# A helical minibinder against a GTP-binding protein

A tyrosine near the C-terminus supplied the largest aromatic side chain at this site on the target, a GTP-binding protein. The site spanned two helices and adjoining loops. All structures and binding changes described here were computational predictions, not experimental observations.

Target sequence: MSLEKHDLIHELPESKEAIHLLKTNSTHFAKLFDEYHEVDHAVHRVETGAENTSDEYLENLKKKRLNLKDQLFSMIREYEASTAS

Starting binder sequence: SEEDEALERELEALERAARELRQEAAEDGEETPEFLRAIGGILRMLAFARRPARELRRRGLSRGRRRALRRRLRFMLRIARRDLEEERRERAA

The two are predicted to dock like this:
């Protein structure tokens, strides 16, 4: 269980329960979660010099990462609203 | 209450719909591993939803506790409904 720079569990430790439940029981969430981490890994490879791409391609990866993160956060926030007293 | 009963009816309807979709896929020879995993996740989410649904039937719940149980139940049903709609869309495409 190594941590990644933009691992959602690392960024949202207070949301571990939501992430775990959604990841194991919603294939839509699981697909978005896996795609987010694939894109994040790709961005990391380019930014550390392990892979070489155009600036435009890197910008498109970052936009995709942000869009996926926004979708994941929306579902996580909905869960947390459902548990608020 | 009528609201709680409506939520429970939706839970049962979603379970029925998920099982019917699985049966249709089986009859059409279209049960991919990805499809079966999605249906399994939907049915597990609905199984989790039974706990707050059962608790809502208890007497003596505070307003706050009842509200929290309803929110949790609605959340789980919404996720299951969204995933089921996505599976239907994918089969139609």
């Amino acid at each position: 269980m190594s941590l990644e720079k933009h691992d959602l569990i690392h960024e949202l430790p207070e949301s571990k329960e939501a992430i775990h439940l959604l990841k194991t029981n919603s294939t839509h969430f699981a697909k978005l979660f896996d795609e987010y981490h694939e894109v994040d890994h790709a961005v990391h490879r380019v930014e550390t010099g392990a892979e070489n791409t155009s600036d435009e391609y890197l910008e498109n990866l970052k936009k995709k990462r942000l869009n996926l993160k926004d979708q994941l956060f929306s579902m996580i926030r909905e869960y947390e609203a459902s548990t608020a007293s | 209450s009528e609201e709680d009963e409506a939520l429970e009816r939706e839970l049962e309807a979603l379970e029925r719909a998920a099982r019917e979709l699985r049966q249709e896929a089986a009859e059409d020879g279209e049960e991919t591993p990805e499809f079966l995993r999605a249906i399994g996740g939907i049915l597990r989410m609905l199984a989790f939803a039974r706990r707050p649904a059962r608790e809502l039937r208890r007497r003596g719940l505070s307003r706050g506790r009842r509200r929290a149980l309803r929110r949790r139940l609605r959340f789980m049903l919404r996720i299951a409904r969204r995933d089921l709609e996505e599976e239907r869309r994918e089969r139609a495409a």

The 93-residue binder met the target through helices 2 and 3. Each design was built on and compared with the reference, the best design up to that point. All changes were in the binder.

## Helix 3 and its neighbors

F75Y altered a helix 3 ring that lay against target L22, E78, Y79 and S82. Predicted affinity increased relative to the start, and this design became the reference. The tyrosine kept those contacts and added a hydrogen bond to the backbone of target M75, probably anchoring the ring through its hydroxyl. Binder E86 also gained a salt bridge with target K31.

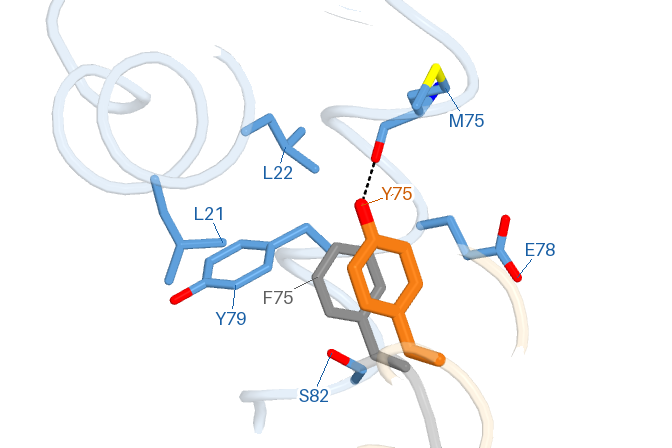
F75Y near target L22, M75, E78, Y79 and S82, with the old side chain gray, the new one orange and target residues blue. These views use one predicted model apiece and draw its polar contacts as dashes; the text follows the consensus of the predictions, so the two can differ.

R71Y+I79Q replaced an arginine hydrogen-bonded to the backbone of target A81 and A84, and an isoleucine that grazed target S26 and M75. The resulting binder was predicted to grip far less firmly and could not be placed reliably. Losing the arginine's hydrogen bond donors or putting a polar group near methionine could have been responsible.

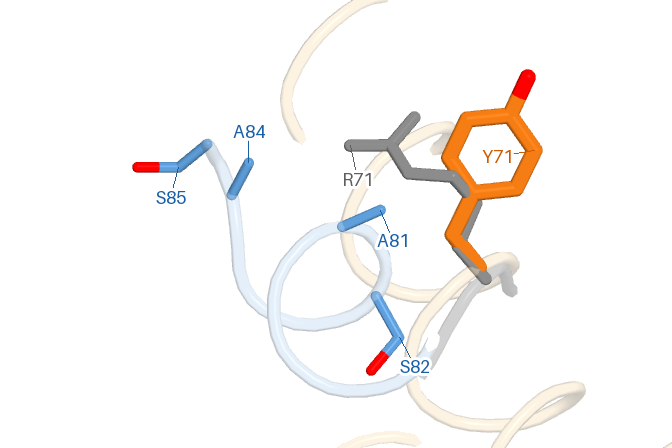
R71Y beside target A81, S82, A84 and S85.

M45E+R78E changed a helix 2 methionine resting on target L21 and N25, and a helix 3 arginine paired with target E78. The predicted binding outlook was strongly negative, with no dependable binding geometry. One new carboxylate would probably have faced a leucine and the other a like charge.

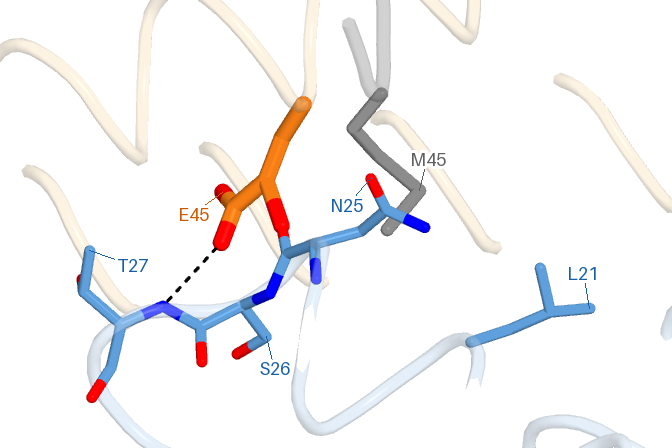
M45E beside target L21, N25, S26 and T27.

R71H+D83T again replaced the arginine bonded to target A81 and A84, along with an aspartate hydrogen-bonded to target S26 and the T27 backbone. Computed affinity fell sharply, and the binder's position became uncertain. Both replacements plausibly lacked the reach or charge to preserve those bonds.

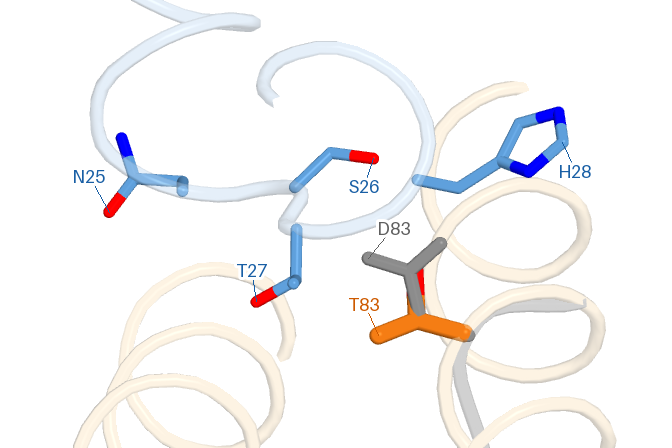
D83T, overlaid on the earlier design's pose, with target N25, S26, T27 and H28.

Y75W exchanged the ring that contacted target L22, E78, Y79 and S82 and bonded to the M75 backbone. The modelled grip was much weaker, and no trustworthy complex emerged. Because phenylalanine and tyrosine both fitted, tryptophan was probably too bulky for this space.

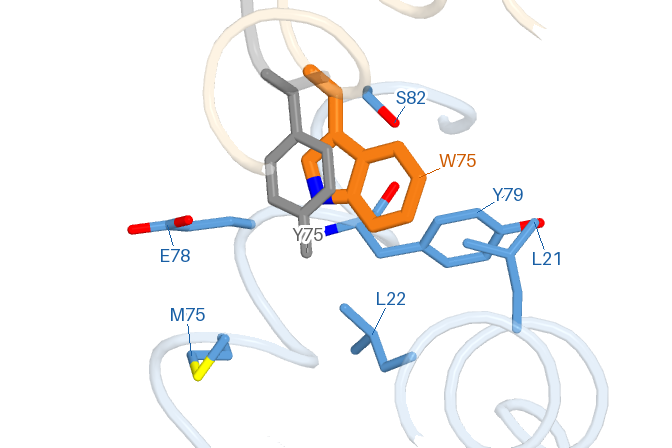
Y75W among target L21, L22, M75, E78, Y79 and S82.

## Helix 2 and the polar edges

R44I+E86Q replaced an arginine hydrogen-bonded to target N25 and the T24 backbone, and a glutamate that engaged target H28 and K31. The outlook for binding was predicted to be much poorer, with placement unresolved. Isoleucine's side chain cannot donate hydrogen bonds, and glutamine cannot form a salt bridge, so either loss may have mattered.

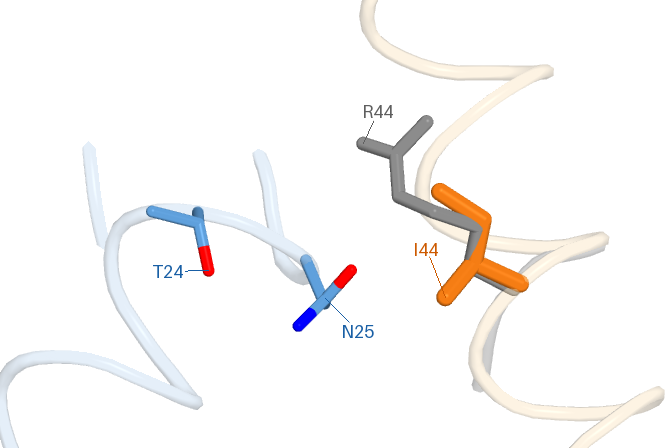
R44I, superimposed on the earlier design's pose, near target T24 and N25.

R44L+R78N changed the arginine bonded to target T24 and N25 and the one paired with target E78. Predicted affinity dropped steeply, leaving no reliable model of the complex. The nonpolar leucine and short, neutral asparagine presumably gave up polar links on both helices.

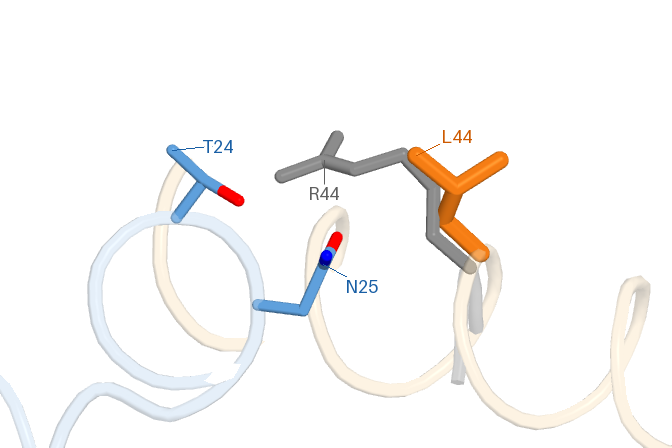
R44L, laid over the earlier design's pose, near target T24 and N25.

P52V+R67E altered residues in helices 2 and 3 that made no persistent contact with the target. This binder was expected to hold less firmly than the reference. Neither new residue engaged the target, so the contacts did not explain the decline.

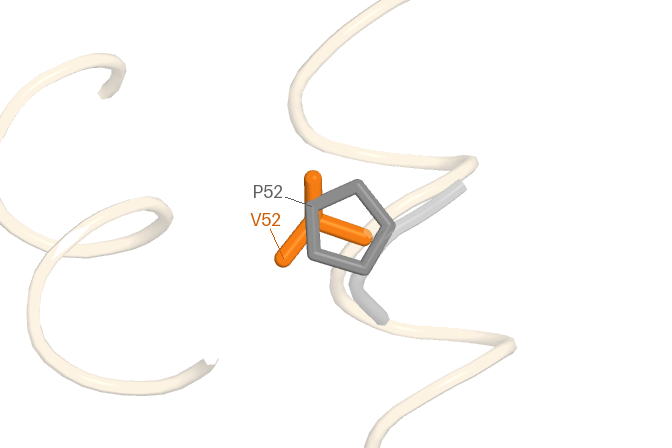
P52V, with no target residue near enough to be drawn.

A38D+F48R replaced helix 2 residues lying against target T27 and L21, respectively. The computed outlook was very unfavorable, and the binder had no well-defined placement. Burying charges where nonpolar side chains had sat was a likely cause.

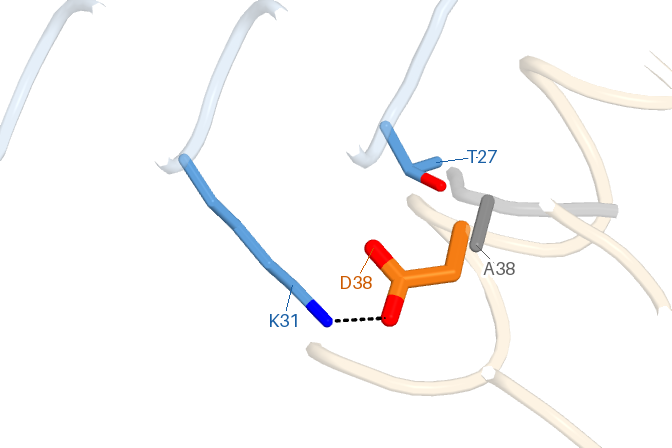
A38D beside target T27 and K31.

R44D+R78S again replaced the arginines that reached target T24, N25 and E78. Modelled affinity decreased greatly, and the arrangement of the complex was uncertain. Both replacements were polar but short, suggesting that reach or positive charge mattered at one or both positions.

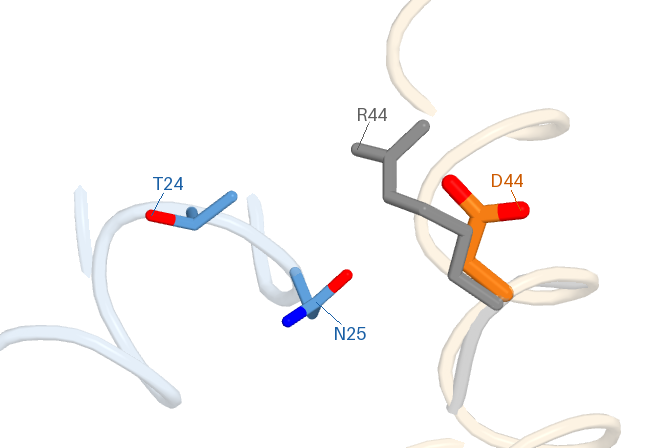
R44D near target T24 and N25.

## The target's C-terminal end

A68Q+R72Q changed helix 3 residues that only brushed the target, the alanine at S82 and A84 and the arginine at S82 and T83. The design was predicted to grip more firmly and became the reference. Binder Q68 hydrogen-bonded to the backbone of target T83 and A84, while binder Q72 settled against target S82. Glutamine amides can both donate and accept hydrogen bonds, which probably suited this exposed backbone, although neither change was tested alone.

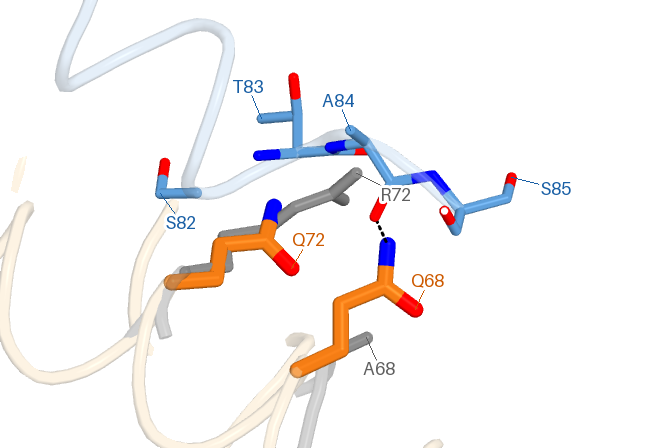
A68Q and R72Q alongside target S82, T83, A84 and S85.

## The surface around target L21, N25 and H28

R19E+M45L combined a helix 1 position lacking steady target contact with the methionine then touching target N25. The predicted outlook was roughly neutral, and the reference was retained. Leucine kept the N25 contact and the glutamate made none, consistent with a tolerated swap. New contacts from binder R71 to target S82 and binder M76 to target Y79 brought no evident net gain.

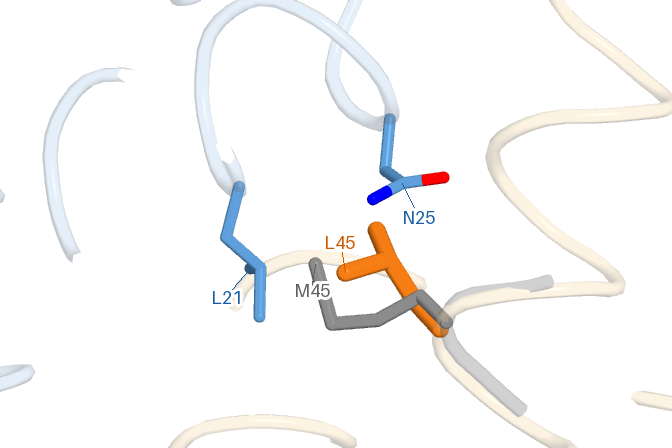
M45L beside target L21 and N25.

F48L+I79V shortened a side chain resting on target L21 and another skimming target S26 and M75. Computed affinity increased, and both changes were carried forward. The new residues touched the target only lightly, while binder R71 gained contact with target S82. Smaller nonpolar groups may have let the helices seat better, but the contacts offered no clear explanation.

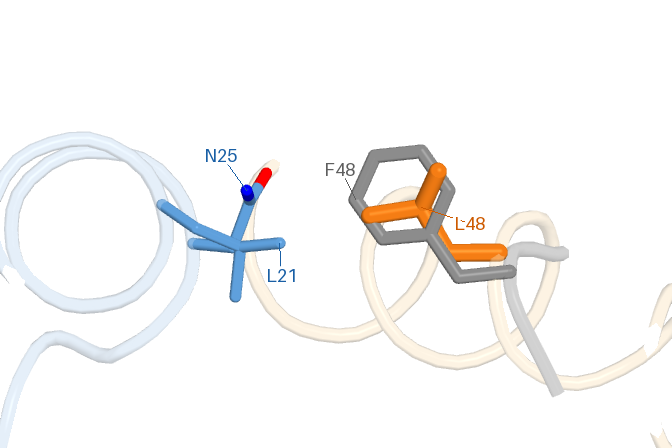
F48L beside target L21 and N25.

M45L+E86H replaced the methionine on target L21 and N25 and the glutamate hydrogen-bonded to target H28. The predicted hold was far weaker. Leucine retained only N25, histidine made no lasting contact, and binder E90 lost its salt bridge with target K31. Since M45L had been tolerated earlier, disruption around H28 and K31 was the likelier cause.

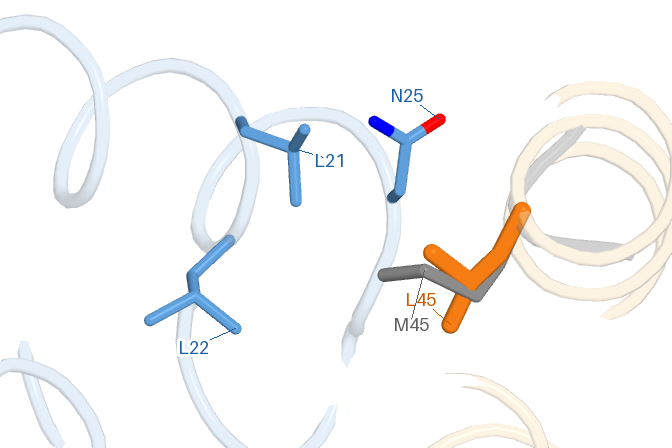
M45L near target L21, L22 and N25.

R44E+E86R reversed the charges of residues hydrogen-bonded to target N25 and H28, respectively. The modelled outlook was strongly negative. Binder E44 touched N25 without bonding to it, although binder R86 still bonded to H28. Binder R82 lost contact with target H28, and binder D83 lost its bond to the target T27 backbone, suggesting a wider disturbance of this polar network.

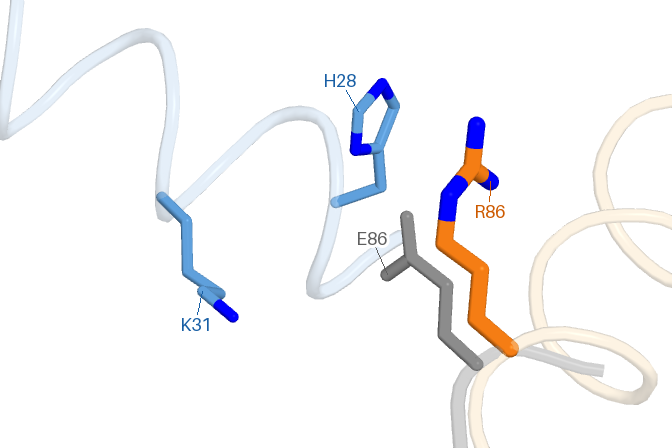
E86R beside target H28 and K31.

M45F placed a ring where methionine lay against target L21 and N25. Predicted affinity was far below that of the reference, and the binder could not be positioned with confidence. The rigid ring was probably too large for a space that accepted methionine or leucine.

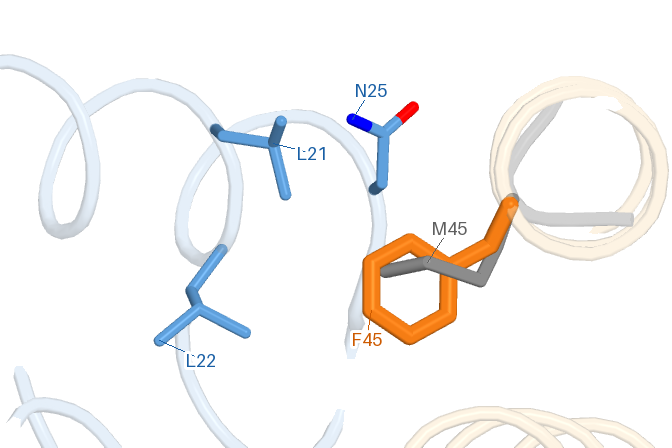
M45F near target L21, L22 and N25.

M45L+M76F changed the same methionine on target L21 and N25, plus a helix 3 methionine without stable target contact. The binder was predicted to grip more firmly, and both changes were kept. Binder L45 contacted target N25 and S26, and binder F76 lay against target Y79. Binder Q68 also bonded to the target S82 backbone, and binder V79 met target M75. Aromatic packing plausibly helped, though M76F was never tested alone.

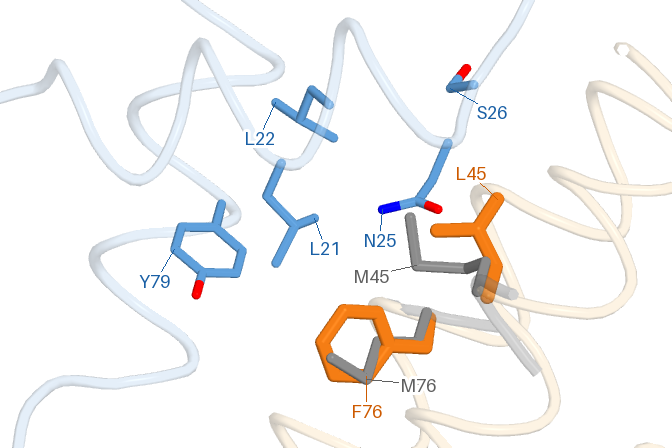
M45L and M76F with target L21, L22, N25, S26 and Y79.

## The interface as a whole

The best design combined M45L, F48L, A68Q, R72Q, F75Y, M76F and I79V. Its interface was modelled with confidence, and its predicted binding was far better than that of the start.

Final binder sequence: SEEDEALERELEALERAARELRQEAAEDGEETPEFLRAIGGILRLLALARRPARELRRRGLSRGRRRQLRRQLRYFLRVARRDLEEERRERAA

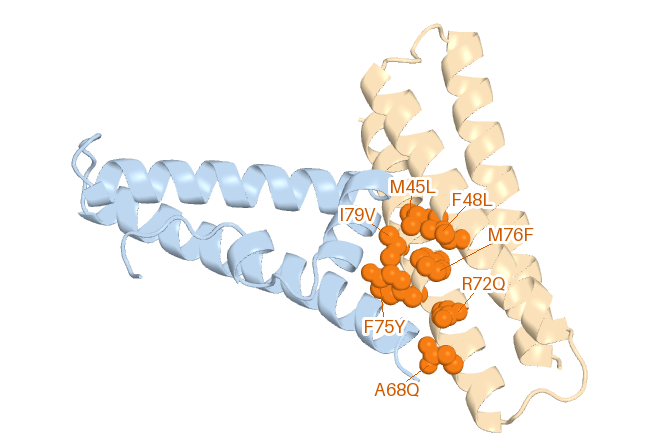
The final complex, with the target pale blue, the binder pale orange and side chains differing from the start as orange spheres.

At the center, the predictions favored tyrosine at binder position 75, lying among target L22, E78 and Y79 and bonding to the M75 backbone. Around it they favored moderately sized aliphatic residues at binder positions 45, 48 and 79, phenylalanine at 76 against target Y79, and glutamines at 68 and 72 along the target's C-terminal end.

They also favored keeping the polar rim: binder R44 at target T24 and N25, R71 at the target A84 backbone, R78 at target E78, D83 at target S26 and T27, and E86 and E90 at target H28 and K31. This evidence was less direct, because rim changes came in pairs and binder E90 was never varied. The clearest features to avoid were tryptophan at binder position 75 and phenylalanine at 45. Designs that introduced charges at 38, 45 or 48, or removed or reversed rim charges, were also predicted to bind much more weakly.